The target is the putative bifunctional riboflavin kinase/FMN adenylyltransferase (ribF) from Geobacillus thermodenitrificans.

Target sequence: MKVHEANQGLTLPGSVVAIGAFDGVHQGHQAVLRQAVERSRQLGVESVAYTIDPPPRCRFQGSRMLTTLQEKLDRFAVLGLNHAVVAHFDERYAARRVDAFIRELTALNPREVIVGQDFRFGRNREGDVALLRRHFPVRIVQTVCCADGQRISSTRIRELIERGEWEQSTVLLGWPLSS

Starting antibody Fv: VH: QVQLQQWGAGLLKPSETLSLTCAVYGGSISSYYWSWIRQPPGKGLEWIGYIYYSGSTNYNPSLKSRVTISVDTSKNQFSLKLNSVTAADTAVYYCARDWGEYAFDIWGQGSLVTVSS VL: DIQMTQSPTSLSASVGDRVTITCRASQGISNWLTWYQQKPEKAPKSLIYAASSLQSGVPSRFSGSGSGTDFTLTISSLQPEDFATYYCQQYYDYPWTFGQGTRLEIK

Predicted structure:
Amino acid sequence: MKVHEANQGLTLPGSVVAIGAFDGVHQGHQAVLRQAVERSRQLGVESVAYTIDPPPRCRFQGSRMLTTLQEKLDRFAVLGLNHAVVAHFDERYAARRVDAFIRELTALNPREVIVGQDFRFGRNREGDVALLRRHFPVRIVQTVCCADGQRISSTRIRELIERGEWEQSTVLLGWPLSS
Amino acid sequence: QVQLQQWGAGLLKPSETLSLTCAVYGGSISSYYWSWIRQPPGKGLEWIGYIYYSGSTNYNPSLKSRVTISVDTSKNQFSLKLNSVTAADTAVYYCARDWGEYAFDIWGQGSLVTVSS
Amino acid sequence: DIQMTQSPTSLSASVGDRVTITCRASQGISNWLTWYQQKPEKAPKSLIYAASSLQSGVPSRFSGSGSGTDFTLTISSLQPEDFATYYCQQYYDYPWTFGQGTRLEIK
């Protein structure tokens, strides 16, 4: 897997791009990323994980990161991604207009963009899936639930870790906890 | 073809409020940014600010305390108010469509606003 | 604020001439630069966006080049309708700013 910074201007002749913070690369994130790998193979193009570091919740709300950046990238490689594009998240990035993000994606020449159900982007979260669909073919990956019917999320995994629920947190995450 | 038409009072006294409206024809105000730009007679261009169709704004710091940009999506219009005008605010005011790598690709016809002494 | 400095401030040329106008940014702006043409008593018209991309409906005699801090607008063979004032504008960081303009006049 090749790793790029978003500001390096990676250009591809075609791609399938999965977008998200992917904190922890939990089983819900893995559903998005595996679909990107599968679709890229079907379309004969390369798969890209476009990821934001640190996750916005960690930057603005002080939420604990589930993984370091390197741990997240290692997990992308295990899932079979061809490229990772890492965008540095700071106040300048958060203040960017929605059209700046669309321009970055356009350089990757996406045949499909794969996002989770609640995907938002740009200043004040003004970018949504409807806007993204005006520019690219977009596939939404459905919410992944565990055996008890509850949604898998980074927030729930953080809560389980804080409570000392290690076995359950590992099941939802799908990876060993960091030491 | 998308076109912008603008209107509002052209002659003001000091301390009055400048008020201009821009209407979007042949297209939708939705999913775009909309800017106001001004040009004093015989001078260069100054960006005043923008509004996103959802209502979010960003203003030039030099004018921020006096400027309000508003949008009415039901009328397909956006507007500019500039409070407490002086002779320095005399200019041609333009509305413009504002998007992506194109910057300002469509401009209104311009409105001359004169502030008398 | 990012200052945009155009050169020359004014230029006299004849029909058929090759004309070059430059724009310098006070810091790096990548390729986030647009060129406008403005005729007397008219709104500016977009010519070149993203430093080098030709706007729809603009004649191919117009071209843009540059990246970072130094940018160039070129008119390869000047036509009578090209006598106007030209502005560059950066849209890299706020506030968005324009160059002071270059007046292109008939010789």
């Amino acid at each position: 897997m090749k790793v790029h910074e978003a500001n390096q201007g990676l250009t591809l002749p075609g791609s399938v791009v999965a977008i998200g913070a992917f904190d922890g690369v939990h089983q819900g994130h893995q559903a998005v990323l595996r679909q990107a790998v599968e679709r890229s193979r079907q379309l004969g193009v390369e798969s890209v994980a476009y990821t934001i570091d640190p996750p916005p919740r960690c930057r603005f709300q002080g939420s604990r990161m589930l993984t370091t950046l390197q741990e997240k990238l290692d997990r992308f490689a295990v899932l079979g991604l061809n490229h990772a594009v890492v965008a540095h998240f700071d106040e300048r990035y958060a203040a960017r207009r929605v059209d700046a993000f669309i321009r970055e994606l356009t350089a990757l020449n996406p045949r499909e963009v794969i996002v989770g159900q609640d995907f938002r982007f740009g200043r004040n979260r003004e970018g949504d899936v409807a806007l993204l669909r005006r520019h690219f073919p977009v596939r939404i990956v459905q919410t992944v639930c565990c055996a008890d019917g509850q949604r898998i999320s980074s927030t729930r995994i953080r809560e389980l870790i804080e409570r000392g629920e290690w076995e359950q947190s590992t099941v939802l995450l799908g990876w060993p906890l960091s030491s | 073809q998308v076109q912008l038409q603008q209107w509002g009072a052209g002659l003001l006294k000091p301390s009055e409020t400048l008020s201009l409206t821009c209407a979007v024809y042949g297209g939708s105000i939705s999913s775009y940014y909309w800017s106001w730009i001004r040009q004093p007679p015989g001078k260069g261009l100054e960006w005043i600010g923008y509004i996103y169709y959802s209502g979010s704004t960003n203003y030039n710091p030099s004018l921020k305390s006096r400027v309000t940009i508003s949008v009415d999506t039901s009328k397909n219009q956006f507007s500019l108010k500039l409070n407490s005008v002086t002779a320095a605010d005399t200019a041609v005011y333009y509305c413009a469509r504002d998007w992506g790598e194109y910057a300002f690709d469509i401009w209104g016809q311009g409105s001359l606003v004169t502030v008398s002494s | 604020d990012i200052q945009m400095t155009q050169s020359p401030t004014s230029l006299s040329a004849s029909v058929g001439d090759r004309v070059t106008i430059t724009c310098r940014a006070s810091q790096g702006i990548s390729n986030w630069l647009t060129w406008y043409q403005q005729k007397p008593e008219k709104a500016p018209k977009s010519l070149i966006y993203a430093a080098s991309s030709l706007q729809s409906g603009v004649p191919s005699r117009f071209s843009g080049s540059g990246s970072g801090t130094d940018f160039t607008l070129t008119i390869s063979s000047l036509q009578p309708e090209d006598f106007a004032t030209y502005y560059c504008q950066q849209y890299y960081d706020y506030p968005w700013t324009f160059g002071q303009g270059t007046r292109l006049e008939i010789k």

All structures and binding effects described here are predicted by computation, and none has been measured.

Round 1 mutates H:glutamate 101 to leucine (H: and L: mark the antibody's heavy and light chains, each numbered sequentially). Predicted affinity is essentially unchanged, so the mutation is dropped. The starting design has no reliable placement on the target, which leaves no old contacts to compare. The leucine, in CDR-H3, rests against target Ile102 and Arg103, but brings no evident gain.

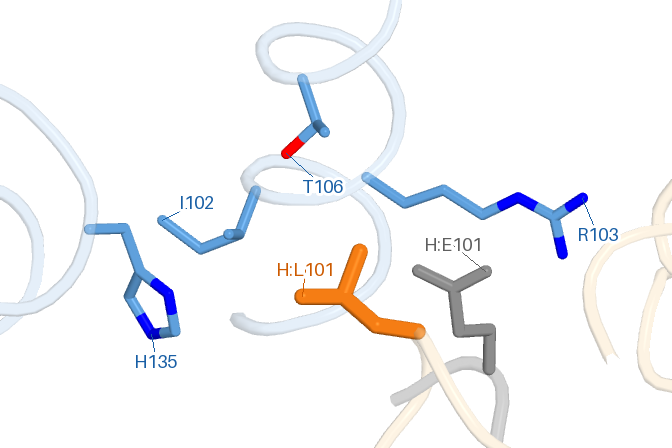
H:glutamate 101 to leucine, with the old side chain in gray, the new one in orange, and target Ile102, Arg103, Thr106 and His135 in blue. In every panel, a dashed line is a polar contact in that particular model; some don't hold up in repeat predictions, and the text doesn't count them.

Round 2 pairs H:serine 56 to asparagine, in CDR-H2, with L:asparagine 31 to serine, in CDR-L1. The calculation probably disfavors the pair, and the starting design stays. Both mutations trade one small polar side chain for another. The antibody's position is uncertain before and after, so contacts cannot explain the result.

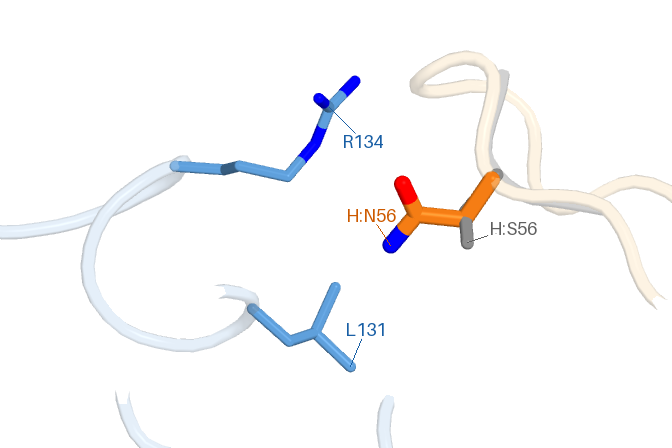
H:serine 56 to asparagine, with the old binder overlaid on the new pose and target Leu131 and Arg134 drawn.

Round 3 combines H:serine 31 to glycine, in CDR-H1, with L:asparagine 31 to serine. Binding is predicted to stay about the same, and neither is kept. The glycine, which has no side chain to bury, only grazes target Arg134, while L:Ser31 makes no lasting contact.

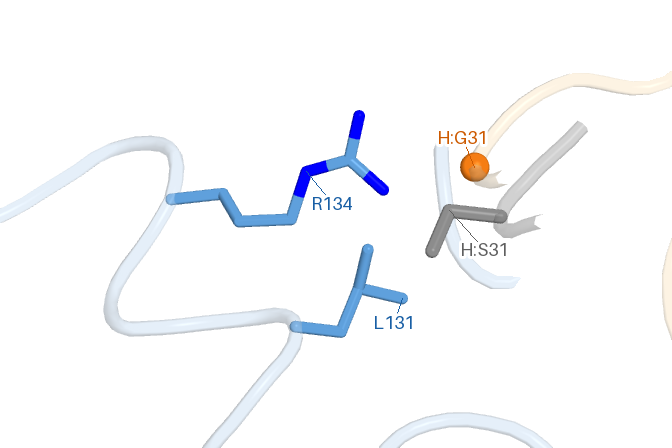
H:serine 31 to glycine, shown with target Leu131 and Arg134.

Round 4 tries H:serine 31 to glycine alone. It is expected neither to help nor to hurt, and the starting design remains the best design so far. No dependable binding pose emerges. With or without the light-chain mutation, the backbone freedom of glycine seems to offer little here.

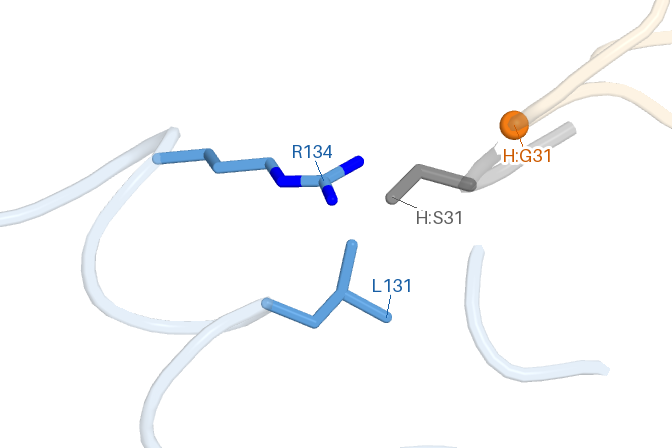
H:serine 31 to glycine as a single mutation, with target Leu131 and Arg134.

Round 5 changes H:serine 31 to asparagine and L:asparagine 31 to serine. Predicted affinity is probably lower, and both are discarded. The model again fails to settle the antibody on the target, so no particular contact can be blamed.

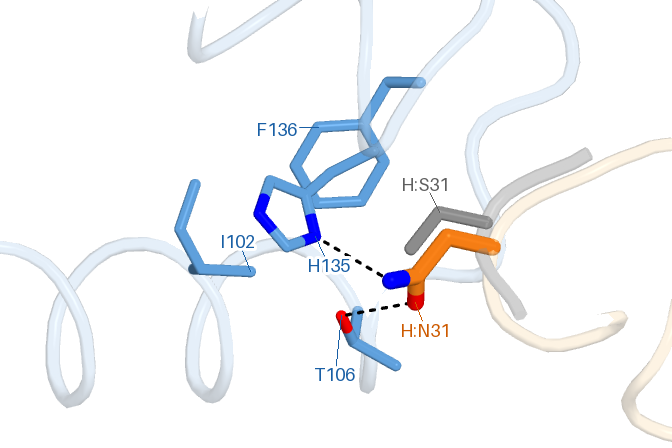
H:serine 31 to asparagine, with the old binder overlaid on the new pose and target Ile102, Thr106, His135 and Phe136 drawn.

Round 6 brings together H:serine 31 to tyrosine, H:asparagine 58 to tryptophan and L:tryptophan 96 to glutamate. The combination is predicted to boost binding greatly and becomes the best design so far. The antibody now has a defined pose, in which H:Tyr31 lies against target Ala130, Leu131 and Arg134. A broad aromatic ring suits this helical patch, since it can cover both the nonpolar side chains and the hydrocarbon stem of the arginine.

H:Trp58, in CDR-H2, only brushes target Arg123, and L:Glu96, in CDR-L3, has no consistent contact. The tyrosine offers the most visible explanation, but the three mutations arrive together. Removing a bulky tryptophan from CDR-L3 might matter just as much by letting nearby loops shift.

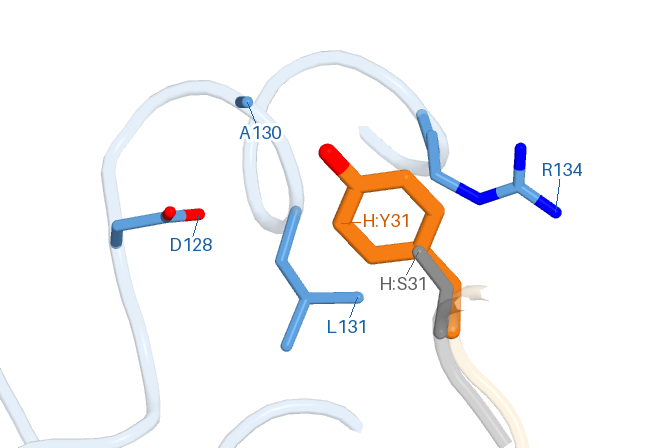
H:serine 31 to tyrosine, shown with target Asp128, Ala130, Leu131 and Arg134.

Round 7 mutates H:tryptophan 58 to glutamate and, in CDR-L2, L:alanine 50 to lysine. The calculation strongly disfavors the pair, which is set aside. H:Glu58 turns a glancing contact with target Arg123 into a salt bridge. However, where the alanine had no regular contact, L:Lys50 puts a positive charge near the positive target Arg103. Elsewhere, H:Trp99 loses its packing against target Ile102, and L:Asp93 loses its salt bridge to target Arg92. The repulsion and these losses plausibly outweigh the new charge pair.

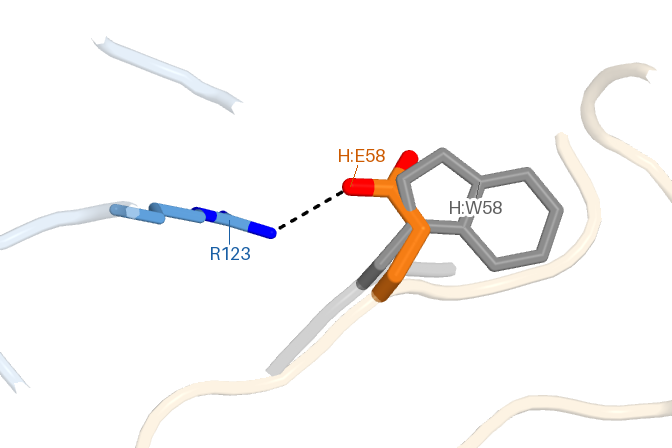
H:tryptophan 58 to glutamate, shown with target Arg123.

Round 8 introduces H:tryptophan 58 to aspartate, H:glutamate 101 to leucine and L:serine 30 to histidine. Predicted affinity holds roughly level, so the round 6 design stays. H:Asp58 skims target Arg123 as the tryptophan did, perhaps because it is too short to form the bridge that glutamate makes. H:Leu101 likewise keeps only a faint contact with target Arg103, and L:His30, in CDR-L1, gains a marginal one with target Asn7. H:Tyr50 gives up a hydrogen bond to target Arg123 and H:Trp99 leaves target Ile102, with no apparent net cost.

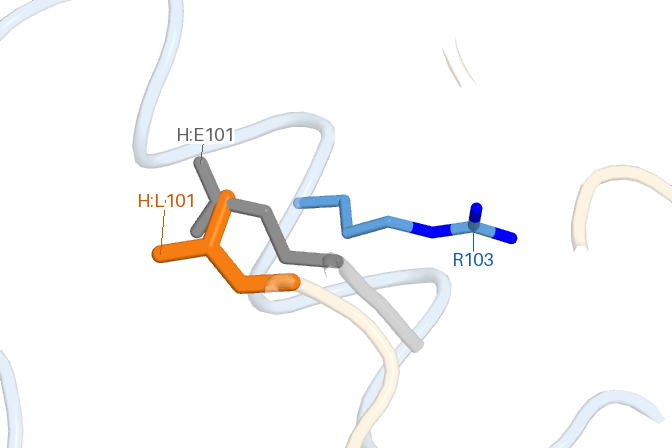
H:glutamate 101 to leucine, shown with target Arg103.

Round 9 makes a single mutation in CDR-H3, H:tryptophan 99 to histidine. This is predicted to diminish binding severely, and the tryptophan is retained. Its large ring system nestles among target Asp99, Ile102, Leu131 and His135, linking two helical stretches. With histidine, the antibody can no longer be placed reliably. The smaller, more polar ring presumably cannot fill this site, which suggests that H:Trp99 anchors the interface.

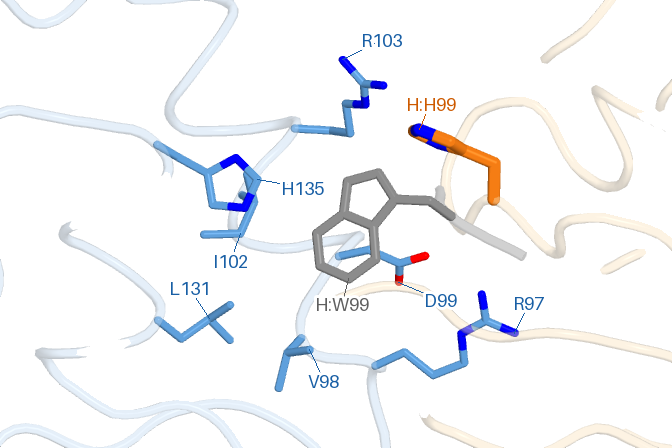
H:tryptophan 99 to histidine, shown with target Arg97, Val98, Asp99, Ile102, Arg103, Leu131 and His135.

Round 10 applies H:glutamate 101 to leucine alone to the round 6 design. The mutation is expected to hurt and is not carried forward. Leucine lies along target Arg103, which the glutamate scarcely reached, but H:Trp99 again loses target Ile102. The local gain may come at the neighbor's expense, although round 8 tolerates the same loss, so this is at most a partial explanation.

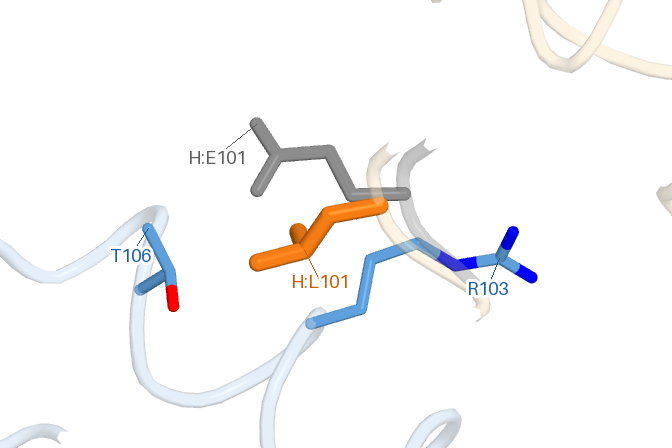
H:glutamate 101 to leucine, shown with target Arg103 and Thr106.

Round 11 joins H:tryptophan 58 to glutamate, H:glutamate 101 to leucine and L:alanine 50 to lysine. Predicted affinity is slightly higher, making this the best design so far. Marginal contacts become substantial ones, as H:Glu58 forms a salt bridge with target Arg123 and H:Leu101 packs against target Arg103. H:Trp99 still parts from target Ile102.

These are the mutations of rounds 7 and 10, disfavored in those separate sets but favored together. The only sequence difference from round 7 is the leucine. In its presence, L:Lys50 has no persistent contact with target Arg103, and the salt bridge from L:Asp93 to target Arg92 survives. One reading is that the leucine changes how the arginine and lysine sit, easing their repulsion. A mutation's effect can thus depend heavily on its neighbors.

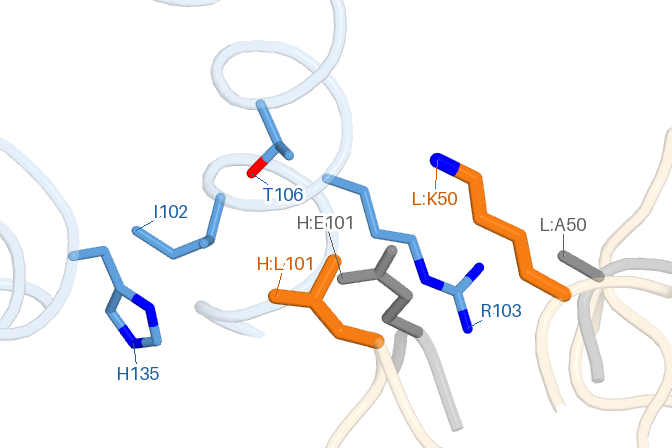
H:glutamate 101 to leucine and L:alanine 50 to lysine, shown with target Ile102, Arg103, Thr106 and His135.

Round 12 tests H:glycine 100 to glutamine, in CDR-H3, with L:tyrosine 94 to aspartate, in CDR-L3. Together they are predicted to diminish binding, and the round 11 design stands. The glycine makes backbone hydrogen bonds to target Asp99 and Arg103. Glutamine keeps the first, bonds to the arginine through its side chain instead, and packs against both residues and target Ala100. L:Asp94 forms a salt bridge with target Arg123 but forfeits the tyrosine's hydrogen bond and packing with target Arg97.

Meanwhile, H:Asp98 gains a backbone hydrogen bond to target Arg97, and H:Trp99 slips off target Val98 and Leu131. The new polar contacts seem not to repay the lost aromatic packing, though the two mutations cannot be judged separately.

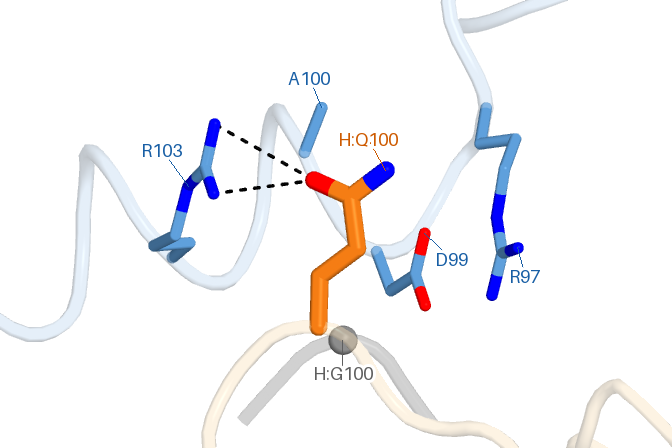
H:glycine 100 to glutamine, shown with target Arg97, Asp99, Ala100 and Arg103.

Round 13 alters CDR-L3 with L:glutamine 89 to leucine and L:tyrosine 92 to aspartate. The pair is slightly favored by the calculation and enters the best design so far. Neither residue at L:89 engages the target, and L:Asp92 only grazes target Arg103, as the tyrosine did. A negative charge may suit this arginine-rich surface from a distance, but the direct contacts do not account for the gain.

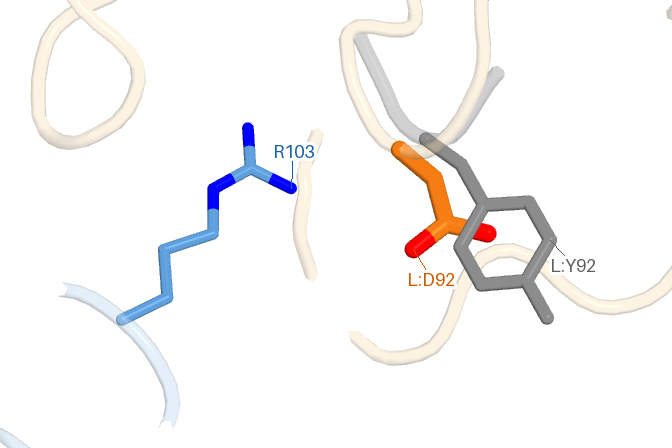
L:tyrosine 92 to aspartate, shown with target Arg103.

Round 14 changes L:aspartate 92 to tryptophan. The calculation finds no real difference, so the aspartate stays. The tryptophan lightly touches target Arg92 as well as Arg103, and H:Tyr50 gains a hydrogen bond to target Arg123. That such different side chains fare alike suggests a tolerant position at the rim of the interface.

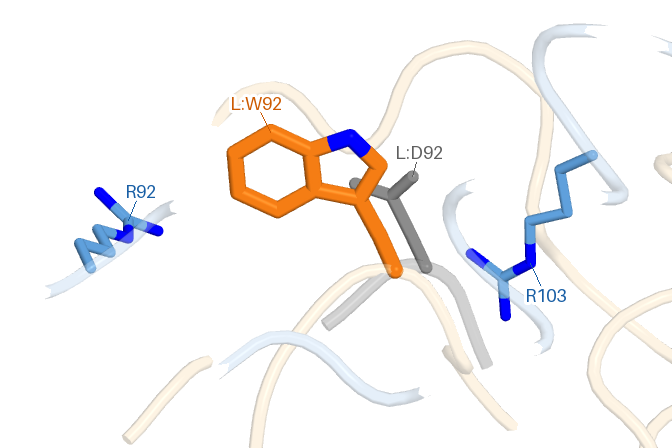
L:aspartate 92 to tryptophan, shown with target Arg92 and Arg103.

The best design overall is the one from round 13: VH: QVQLQQWGAGLLKPSETLSLTCAVYGGSISYYYWSWIRQPPGKGLEWIGYIYYSGSTEYNPSLKSRVTISVDTSKNQFSLKLNSVTAADTAVYYCARDWGLYAFDIWGQGSLVTVSS VL: DIQMTQSPTSLSASVGDRVTITCRASQGISNWLTWYQQKPEKAPKSLIYKASSLQSGVPSRFSGSGSGTDFTLTISSLQPEDFATYYCLQYDDYPETFGQGTRLEIK

It differs from the start by H:Tyr31, H:Glu58, H:Leu101, L:Lys50, L:Leu89, L:Asp92 and L:Glu96. Its interface is modelled with confidence and its predicted affinity is far higher, with the largest step coming in round 6.

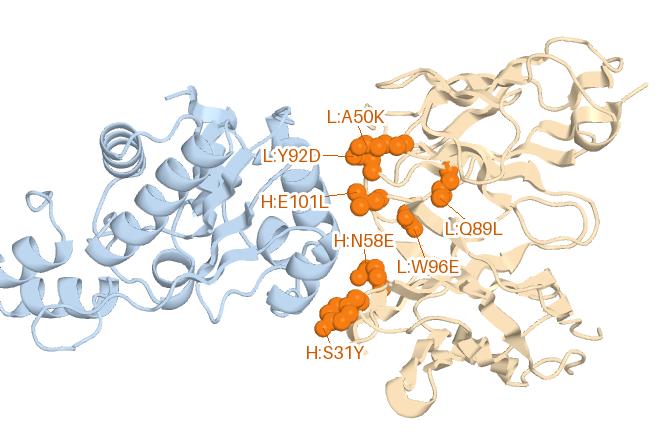
The whole final complex, with the target in pale blue, the binder in pale orange and the side chains that differ from the start as orange spheres.

Against this target, the predictions favor aromatic side chains over the helical surface. H:Trp99 is central, covering target Val98, Asp99, Leu131 and His135. H:Tyr31 extends the coverage to target Ala130 and Arg134, while H:Tyr33 and H:Tyr52 also meet target Val98. Target Arg97 is held by H:Tyr33, H:Tyr50 and L:Tyr94, and its charge is paired with H:Asp98.

Around this core, the favored design offers acidic residues to other arginines, H:Glu58 to target Arg123 and L:Asp93 to target Arg92. The small hydroxyl side chains of H:Ser54 and H:Ser56 hydrogen-bond to target Glu126. Target Arg103 receives packing from H:Leu101 and L:Trp32, plus backbone hydrogen bonds from H:Gly100 and L:Tyr91. The leucine is favored only alongside H:Glu58 and L:Lys50, so these are best treated as a set.

The calculations argue against replacing H:Trp99 with a smaller polar ring, bringing a positive charge close to target Arg103, or giving up H:Gly100 and L:Tyr94 together. They favor new charge pairs when most of the aromatic packing stays in place.